# Designing a Minibinder Against a GNAT Acetyltransferase

The target is a GNAT family acetyltransferase from Geodermatophilaceae, and the binder covers a surface where greasy strand residues lie beside charged helices and an exposed tryptophan. Enzymes of this family transfer an acetyl group from acetyl-CoA to a substrate. The binder is a minibinder of 63 residues. Every structure and every outcome described here is computed by a prediction model; none has been measured in an assay.

Target sequence: MEPADRRLFCRLWGRLSRETVYRRFHAPVHALPEESVRRLVTVDHDLREAVVAVVGGEVVGVARYDRPVEDPSTAEIAVLVEDAWQGVGVGRQLLAEVTGLAARRGVRTLTATVQPDNGPVLGLLRRVLPGATLTPEADVYAVTSPLAAPEPLPTAPPRVPVLASATH

Starting binder sequence: MPSLKERFKGNYEEIAYKAKSYEEAEELAEEEGFDVSKYFIIPEYDEDGNLVYKAYEVEIRRL

The predicted pose of the binder on its target:
Amino acid sequence: MEPADRRLFCRLWGRLSRETVYRRFHAPVHALPEESVRRLVTVDHDLREAVVAVVGGEVVGVARYDRPVEDPSTAEIAVLVEDAWQGVGVGRQLLAEVTGLAARRGVRTLTATVQPDNGPVLGLLRRVLPGATLTPEADVYAVTSPLAAPEPLPTAPPRVPVLASATH
Amino acid sequence: MPSLKERFKGNYEEIAYKAKSYEEAEELAEEEGFDVSKYFIIPEYDEDGNLVYKAYEVEIRRL
């Protein structure tokens, strides 16, 4: 994690609408505290991971997973895309990448918390996680989904693939 | 809200296509050798009011 990443996220934060912040954090966040940016950029590439979308040297979106220490086969995911880049596939690519990393690292259950009126994210989760279930909890949906193990990769020099259209 | 061009002036790779649909814009980009998996194609109106499709290169990376 580089100091330049903190600057990119500070600039991103300044471009977010109140609605986008509320939908990501489930609360009004009116100030730009350095701690909020620090939390977004803090990763260890194991229990906490983030994938970013960069356009013209600026971060325009981020997806994260966080695995609890006591249950690392589960990960909570979240996605944030700045308003100007919503609706063009950025969130889908970010979630596909971060969930792929989670699956390769042994995650088998994903969770998320989503505002009920966040139709775009609900639709996105249904496409990326077709096995997901939604449970109403207070003023949000708790989303839970199985996460399949990744396709095996060839472990020997390939001469003839074993599976026709798999990653072999 | 300002357009993507206004917000990212000088910070994006712009490729304009005179296409009649999103699918045609993707075909034209592929014919020119662009890897459409690395681009998001967005319909915009230029200063003259013409519909154009612009390709923005995006990088997906771990933090």
């Amino acid at each position: 994690m580089e100091p330049a990443d903190r600057r990119l996220f500070c600039r991103l934060w300044g471009r977010l609408s109140r609605e986008t912040v509320y939908r990501r954090f489930h609360a009004p966040v009116h100030a730009l505290p350095e701690e909020s940016v620090r939390r977004l950029v803090t990763v260890d590439h194991d229990l906490r991971e983030a994938v970013v979308a960069v356009v013209g040297g600026e971060v325009v979106g981020v997806a994260r997973y966080d695995r609890p220490v006591e249950d690392p086969s589960t990960a909570e995911i979240a996605v944030l895309v700045e308003d100007a880049w919503q609706g063009v596939g950025v969130g889908r690519q970010l979630l596909a990448e971060v969930t792929g990393l989670a699956a390769r690292r042994g995650v088998r259950t994903l969770t998320a918390t989503v505002q009920p009126d966040n139709g775009p994210v609900l639709g996105l989760l249904r496409r990326v996680l077709p096995g997901a279930t939604l449970t109403p909890e207070a003023d949000v949906y708790a989303v839970t989904s199985p996460l399949a193990a990744p396709e095996p990769l060839p472990t020997a020099p390939p001469r003839v693939p074993v599976l026709a259209s798999a990653t072999h | 809200m300002p357009s993507l061009k206004e917000r990212f002036k000088g910070n994006y790779e712009e490729i304009a296509y005179k296409a009649k649909s999103y699918e045609e814009a993707e075909e034209l980009a592929e014919e020119e050798g662009f890897d459409v998996s690395k681009y998001f194609i967005i319909p915009e109106y230029d200063e003259d009011g013409n519909l154009v499709y612009k390709a923005y290169e995006v990088e997906i990376r771990r933090l």

On the target, strand residues Ala50 to Val55 supply a mostly hydrophobic strip. Asp5 and Phe9 flank it on one helix, and Arg92, Gln93, Glu97 and Leu101 on another. Trp85 and Val88 stand in nearby loops. A binder therefore has to offer greasy side chains, well-placed charges and backbone hydrogen bonds together. The starting design has no reliably predicted placement on this surface, so its contacts cannot be described.

## 1. Ser21Thr + Phe40Ala + Ile60Val

Two of these binder mutations, Ser21Thr and Phe40Ala, sit in loops; Ile60Val sits in strand 4. Together they are predicted to stabilize the complex, and this design becomes the template. With no dependable earlier pose, only the new contacts can be read. Ala40 rests against the target's Trp85, and Val60 meets Val51, Ala53 and Glu97, while Thr21 has no steady contact. Small and medium hydrophobic side chains plausibly suit these spots, but the three effects cannot be separated.

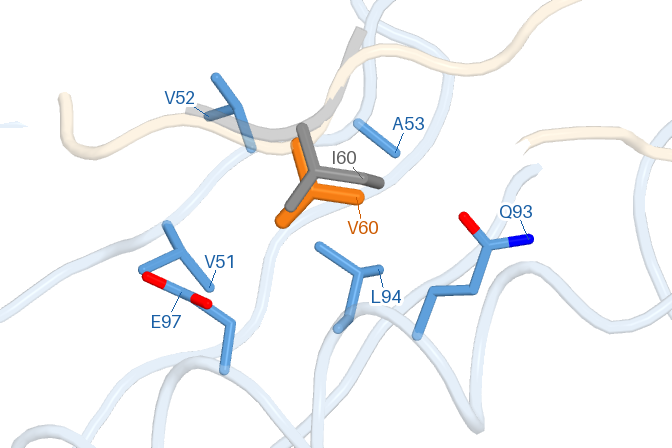
Close-up of Ile60Val with target residues Val51, Val52, Ala53, Gln93, Leu94 and Glu97; the old side chain is gray, the new one orange and the target blue. Here and below, any dashes link polar atoms that lie close in one sampled model; the text counts only contacts that most of the models share.

## 2. Glu30Arg + Ile42Pro

Glu30Arg lies in the binder's helix 1 and Ile42Pro in a loop. The calculation favors the pair, which is carried forward. Residue 30 has no steady target contact before or after. Residue 42 touches Trp85 and Val88 in both forms, so its partners stay the same. What is new is next door, where the backbone of Ile41 now hydrogen-bonds with the backbone of Val88. Proline's rigidity may help hold this loop in place, though the design does not isolate that effect.

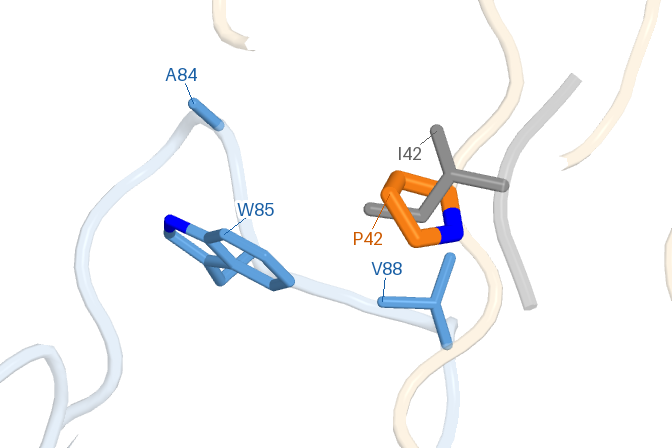
Close-up of Ile42Pro with target residues Ala84, Trp85 and Val88.

## 3. Glu13Pro + Ser37Asp + Glu57Pro

All three mutations are in binder loops. The modelled interaction gets stronger, and the trio joins the template. Ser37 had a backbone hydrogen bond to the target's Gln93; Asp37 instead forms a salt bridge with Arg92. Residue 13 stays clear of the target, and residue 57 only grazes Val54 and Val55 in either form. There are costs too: Arg30 now sits near the like-charged Arg92, Tyr56 leaves Val55, and Val58 and Val60 leave Gln93. An acidic side chain is a sensible partner for Arg92, but the gain cannot be assigned to it alone.

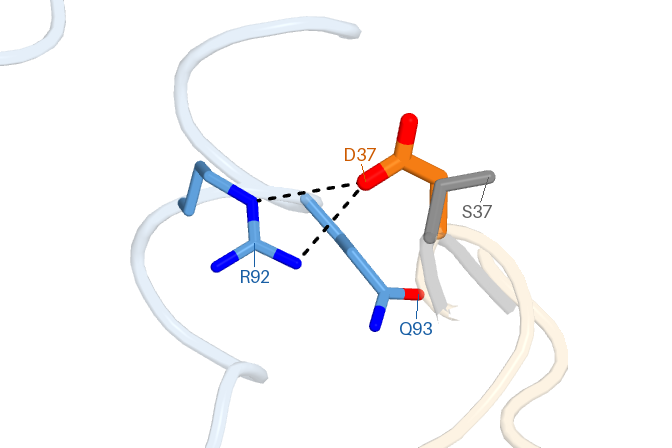
Close-up of Ser37Asp with target residues Arg92 and Gln93.

## 4. Tyr39Trp + Ile41Leu + Arg61Met

Tyr39Trp and Ile41Leu are loop mutations, and Arg61Met is in strand 4. The design is predicted to destabilize the complex, so the template stays as it was. Residues 39 and 41 keep their backbone hydrogen bonds, to Gln93 and Val88. Arg61 had a salt bridge with the target's Asp5 and side-chain contact with Val52; Met61 keeps only the backbone pairing with Val52. Leu63 also leaves Asp5, while Val36 gains a backbone hydrogen bond to Arg92 and Val60 reaches Gln93. Losing a positive charge opposite Asp5 is a likely contributor, since methionine is neutral.

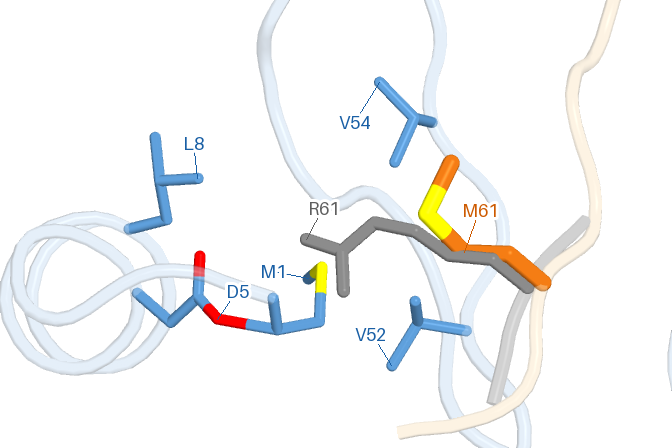
Close-up of Arg61Met with target residues Met1, Asp5, Leu8, Val52 and Val54.

## 5. Glu27Arg + Phe34Leu

Glu27Arg is in helix 1 and Phe34Leu in a loop. The calculation favors this design, which becomes the template. Neither residue has a steady target contact in either form. The one recorded change at the interface is that Tyr56 returns to Val55. The contacts do not explain how two mutations away from the target bring this about.

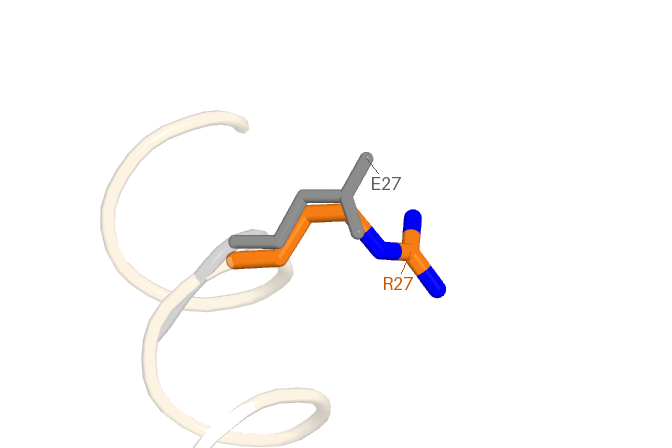
Close-up of Glu27Arg, with no target residue close enough to be drawn.

## 6. Pro43Ala + Leu63Lys

Pro43Ala sits in strand 2 and Leu63Lys in the loop at the binder's C-terminal end. The modelled interaction gets weaker, and the template is unchanged. Pro43 had only a light touch on Val88, which Ala43 loses. Leu63 was nestled among Asp5, Phe9, Val41, Ala50 and Val52; Lys63 keeps the backbone pairing with Ala50, but its side chain contacts Met1 instead. Arg61 also loses its side-chain contact with Val52. A charged lysine is probably a poor match for a pocket lined mostly by hydrophobic residues.

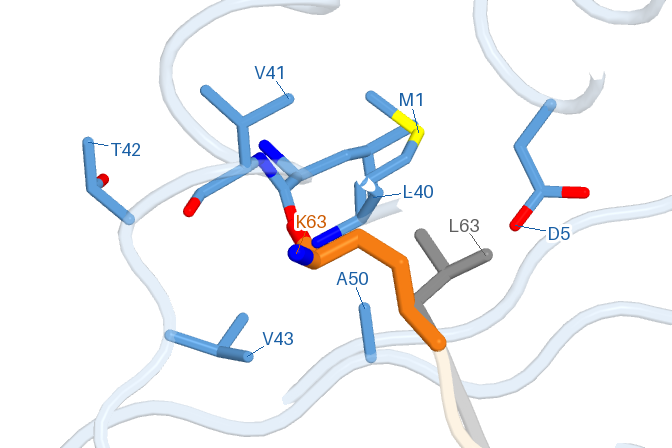
Close-up of Leu63Lys with target residues Met1, Asp5, Leu40, Val41, Thr42, Val43 and Ala50.

## 7. Arg7Trp + Tyr56Phe + Val58Pro + Arg62Lys

Three mutations fall in loops, and Arg62Lys falls in strand 4. The calculation strongly disfavors the combination, and the template is kept. In that template, Arg7 forms a salt bridge with Glu82 although Arg15 is close by. Tyr56 touches Val55 and Trp85, Val58 touches Ala53 and Val55, and Arg62 lies against Glu49 and Leu101, near Arg105. The new design has no reliable placement, so there are no new contacts to compare. All four positions were in use, and nothing here shows which mutation does the damage.

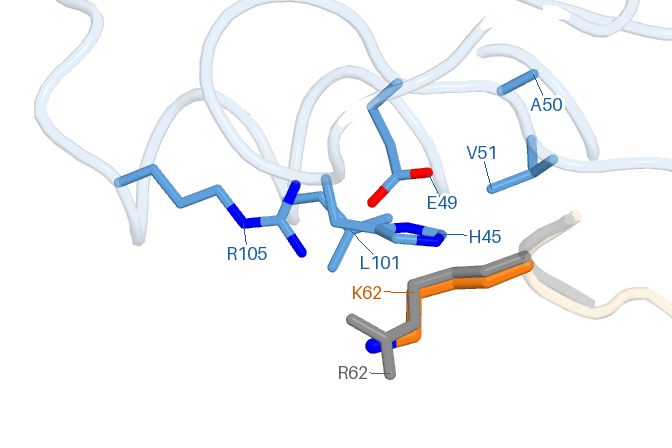
Close-up of Arg62Lys with target residues His45, Glu49, Ala50, Val51, Leu101 and Arg105.

## 8. Gly10Pro + Tyr12Asp + Glu32Asp + Lys54Leu

Gly10Pro and Tyr12Asp are in a loop, Glu32Asp in helix 1 and Lys54Leu in strand 3. The set is predicted to stabilize the complex and is carried forward. None of the four residues has a steady target contact, before or after. Their neighbors do shift: Phe8 moves from Gly56 to Glu58 and Val60, and Lys9 takes up contact with Gly56. Met1 leaves Arg15, and Val58 leaves Val55. Any benefit must be indirect, perhaps through proline stiffening the loop beside Phe8 and Lys9.

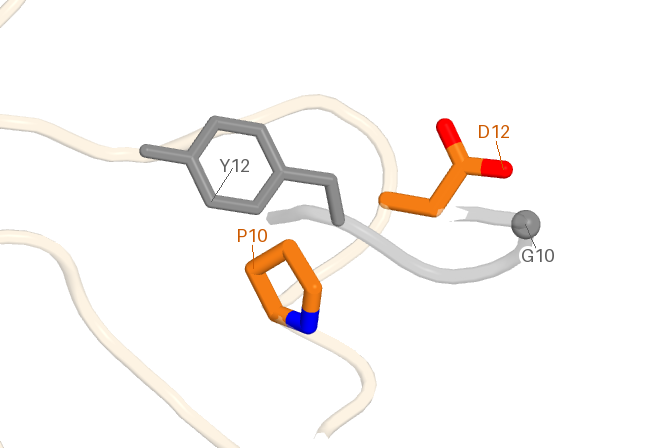
Close-up of Gly10Pro and Tyr12Asp, with the old binder laid onto the new pose and no target residue close enough to be drawn.

## 9. Tyr39Phe + Pro57Leu

Both mutations are in binder loops. The design is predicted to destabilize the complex severely, so the template stands. Yet Phe39 keeps the backbone hydrogen bond to Gln93, and Leu57 grazes Val54 and Val55 just as Pro57 did. Elsewhere, Phe8 loses Val55 and Lys9 loses Gly56, while Val58 gains Val55. These modest shifts do not account for so large a drop.

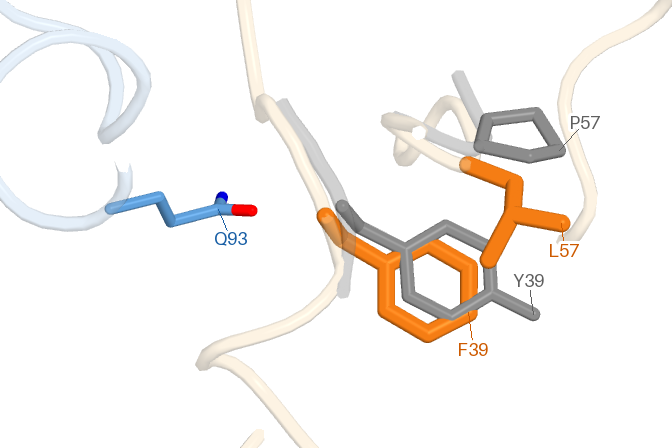
Close-up of Tyr39Phe and Pro57Leu with target residue Gln93.

## 10. Arg7Gln + Phe8Tyr + Pro42Ile

These three loop mutations lie in the part of the binder that surrounds Trp85. The modelled interaction gets much weaker, and the template does not change. Gln7 no longer crowds Arg15 with a like charge, but makes no steady contact of its own. Tyr8 keeps Glu58, Val60 and Trp85, loses Val55, and gains Arg15 and a hydrogen bond to Glu82. Ile42 still touches Trp85 and Val88. Arg61 gains a salt bridge with Glu2 and Val58 gains Val55, but Leu4 leaves Trp85, Lys9 leaves Gly56 and Tyr56 leaves Val55. Tyrosine's added polarity may fit this partly greasy site less well, though the mutations are not separated.

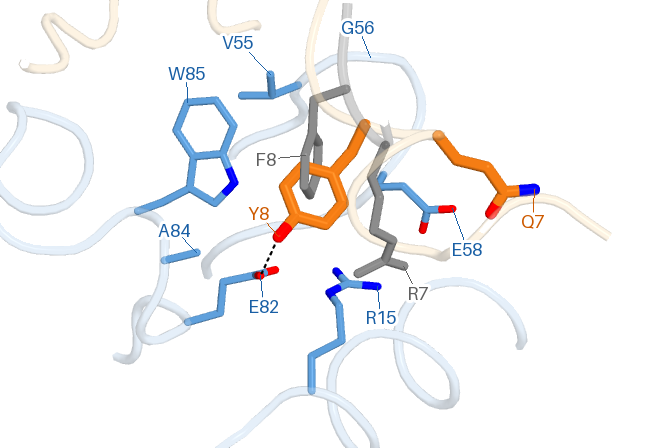
Close-up of Phe8Tyr and Arg7Gln with target residues Arg15, Val55, Gly56, Glu58, Glu82, Ala84 and Trp85.

## 11. Arg7Val + Arg30His + Glu59Asn

Arg7Val is in a loop, Arg30His in helix 1 and Glu59Asn in strand 4. The calculation disfavors the design, and the template remains. Two like-charge approaches disappear: Arg7 near Arg15, and Arg30 near Arg92. Val7 makes only slight contact with Arg15 and Ala84, and His30 makes none that is steady. Asn59 keeps the backbone pairing with Val54. Phe8 gains Arg15 and Pro10 gains Val55 and Trp85, while Lys9 loses Gly56. The contacts do not explain the loss, but relieving apparent repulsion is clearly not enough to secure a gain.

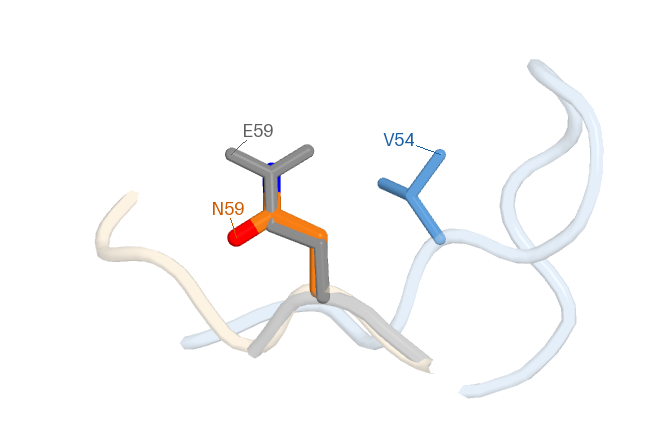
Close-up of Glu59Asn with target residue Val54.

## 12. Leu4Arg + Glu26Lys + Arg61Ala

The mutations fall in a loop, helix 1 and strand 4, respectively. Together they are predicted to destabilize the complex by a wide margin, so they are not kept. Leu4 loses Trp85, Glu26 loses its salt bridge with Arg92, and Arg61 loses both its salt bridge with Asp5 and its side-chain contact with Val52. Only the backbone pairing with Val52 survives there. Tyr22's side chain gains hydrogen bonds to the backbones of Val88 and Gly89, and Asp37 gains a backbone hydrogen bond to Gln93. Lys9 leaves Gly56, and Arg7 and Arg30 move away from Arg15 and Arg92. The loss of two opposite-charge pairs plausibly contributes.

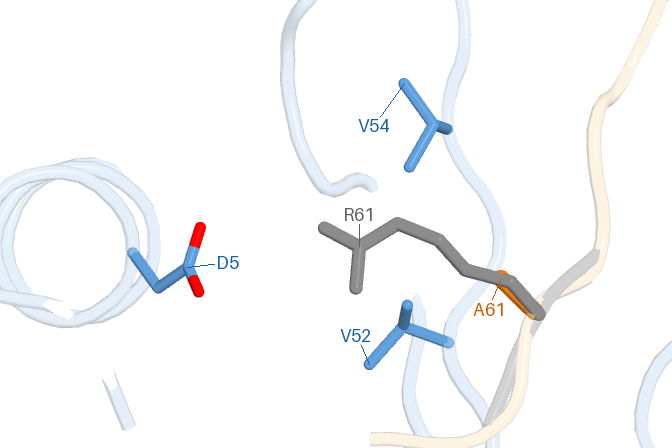
Close-up of Arg61Ala with target residues Asp5, Val52 and Val54.

## 13. Asp37Ala + Tyr56Asn + Leu63Val

All three are loop mutations at residues that touch the target. The calculation strongly disfavors the design, and the template is retained. Before the change, Asp37 pairs with Arg92, Tyr56 meets Val55 and Trp85, and Leu63 fills the site around Asp5, Phe9, Val41, Ala50 and Val52 while pairing by backbone with Ala50. Afterward, no trustworthy placement emerges. Each mutation shortens or removes a contacting side chain, but the blame cannot be divided among them.

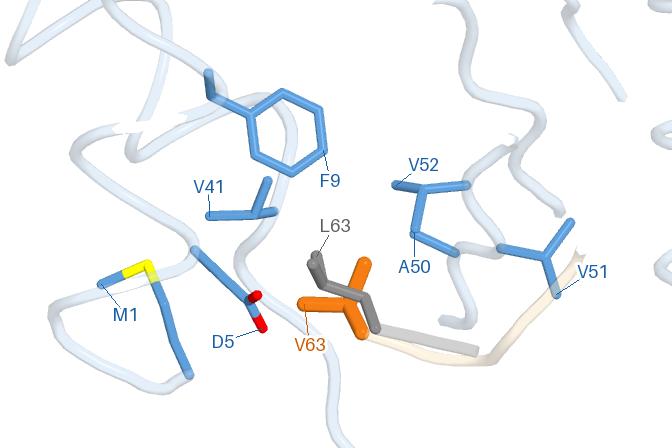
Close-up of Leu63Val with target residues Met1, Asp5, Phe9, Val41, Ala50, Val51 and Val52.

## 14. Asp37Asn + Ile41Met + Pro42Trp

These mutations share one binder loop. The modelled interaction gets far weaker, leaving the template in place. Asn37 replaces the salt bridge with slight contact to Arg92 and Gln93, while Met41 keeps its backbone pairing with Val88. Trp42 still meets Trp85 and adds Ala84, but loses Val88. Ala40 gains Val88 and Val58 gains Val55; Leu4 and Phe8 both leave Trp85, and Arg7 moves away from Arg15. The bulky tryptophan may crowd out these neighbors.

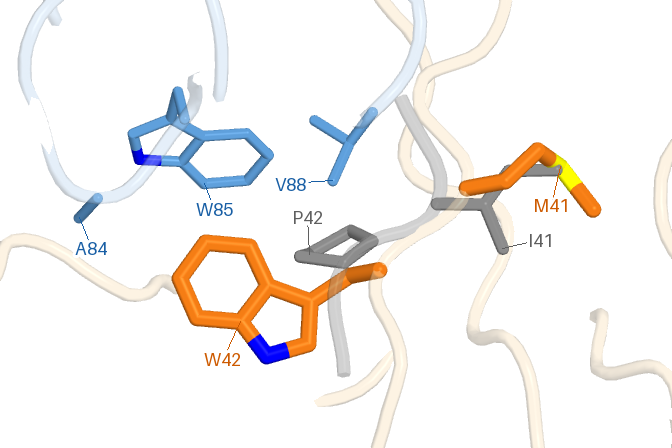
Close-up of Pro42Trp and Ile41Met with target residues Ala84, Trp85 and Val88.

## 15. Asp37Ser + Ile41Leu

Both mutations are in the same loop. The calculation finds essentially no difference, and the template is left as it is. Ser37 gives up the salt bridge with Arg92 for a faint contact with Gln93. Leu41 keeps the backbone pairing with Val88. The Asp37 salt bridge therefore seems to add little to the predicted stability, perhaps because Glu26 also pairs with Arg92.

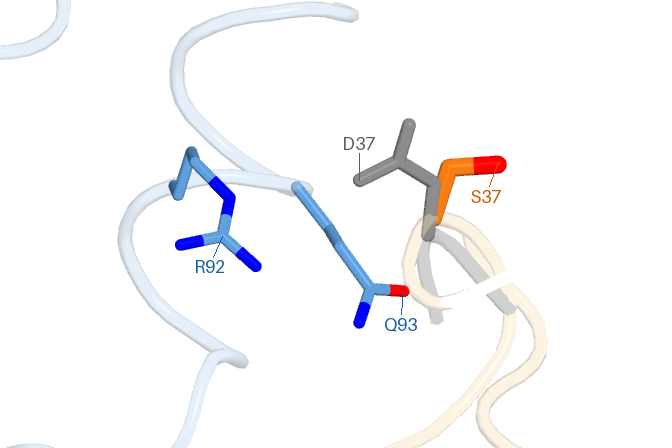
Close-up of Asp37Ser with target residues Arg92 and Gln93.

## 16. Arg30Glu + Tyr56Met + Val58Ala + Arg62Leu

Arg30Glu is in helix 1, Tyr56Met and Val58Ala are in a loop, and Arg62Leu is in strand 4. The design is predicted to destabilize the complex and is set aside. Glu30 makes no steady contact, even though Arg92 was near Arg30. Met56 keeps Val55 and Trp85. Ala58 trades Ala53 for faint contact with Val54, Val55 and Gln93, and Leu62 keeps Glu49 but loses Leu101. Leu4 gains Ala84, Tyr22 gains Gly89 and Val36 gains a backbone hydrogen bond to Gln93, while Lys9 loses Gly56. Leucine cannot offer Glu49 a positive charge, which may be part of the cost.

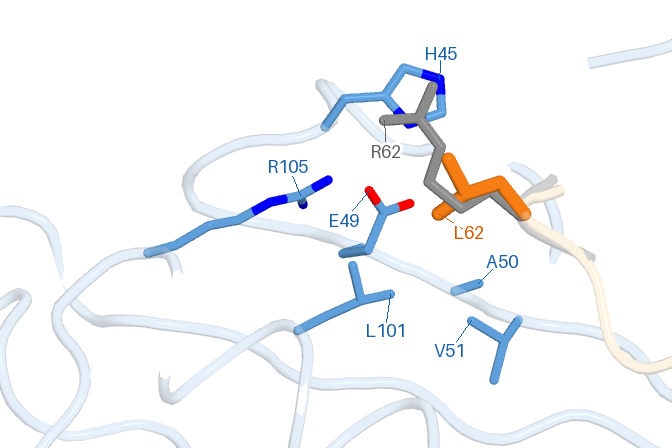
Close-up of Arg62Leu with target residues His45, Glu49, Ala50, Val51, Leu101 and Arg105.

## 17. Glu26Lys + Glu59Leu

Glu26Lys is in helix 1 and Glu59Leu in strand 4. The modelled interaction gets weaker, and the template is unchanged. Lys26 loses the salt bridge with Arg92, while Leu59 keeps the backbone pairing with Val54. Leu4 gains Ala84, Phe8 swaps Val55 for Arg15, and Tyr22's side chain gains a hydrogen bond to the backbone of Val88. Lys9 leaves Gly56, and Arg30 moves away from Arg92. Placing a positive charge where a negative one faced Arg92 is a plausible reason for the loss.

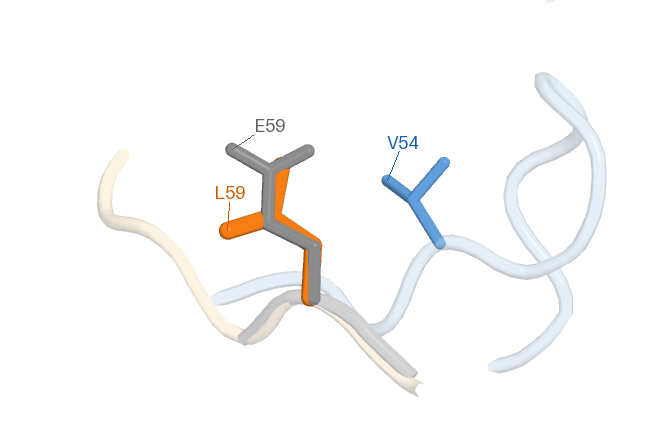
Close-up of Glu59Leu with target residue Val54.

## The best design and what the target wants

The best design overall is the one from the eighth trial, the template ever since. The calculation favors it strongly over the starting design, and its placement on the target is now confidently predicted.

Final binder sequence: MPSLKERFKPNDPEIAYKAKTYEEAERLAREDGLDVDKYAIPPEYDEDGNLVYLAYPVEVRRL

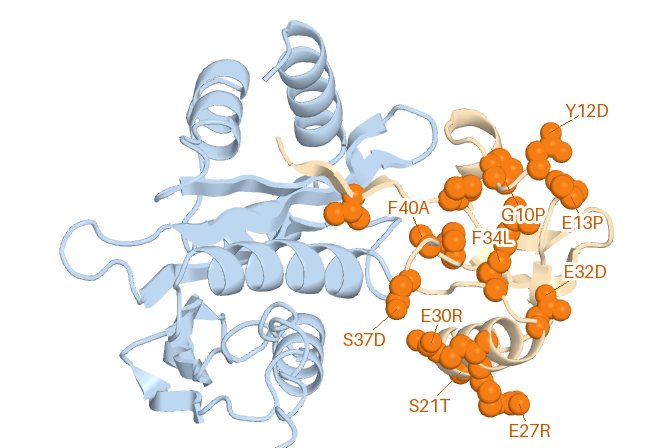
The whole final complex, with the target pale blue, the binder pale orange and the side chains that differ from the start shown as orange spheres.

The predictions favor a hydrophobic side chain at Leu63, set among Phe9, Val41, Ala50 and Val52; designs with lysine or the smaller valine there both do worse. They favor arginine at position 61, where it can pair with Asp5, since designs with methionine or alanine lose that pair and fare worse. Arg62, beside Glu49 and Leu101, looks worth keeping, although its lysine and leucine variants were tested only in groups.

Around Trp85, the favored set is Leu4, Phe8, Ala40, Pro42 and Tyr56. Proline at 42 arrives with a gain, and designs with isoleucine or tryptophan there do much worse. Phenylalanine, asparagine and methionine at 56 all appear in weaker designs, but always with other mutations.

Near Arg92, an acidic residue at 26 is favored, and both designs with lysine there lose. Asp37 is more negotiable, since serine costs almost nothing when paired with Ile41Leu. That result also suggests leucine is acceptable at 41, where the backbone makes the contact with Val88. Backbone pairing does not make every side chain interchangeable, however: designs altered at Tyr39 or Glu59 do worse even with their backbone bonds intact, for reasons the contacts do not show.

What to avoid, then, is charge in the Leu63 pocket, lost or reversed charge opposite Asp5 and Arg92, and excess bulk beside Trp85. Nor should like charges be removed on sight, because every design that replaces Arg7 or Arg30 in the later templates is disfavored. Finally, residues that never touch the target still deserve attention, since two of the predicted gains come from mutations at such positions alone.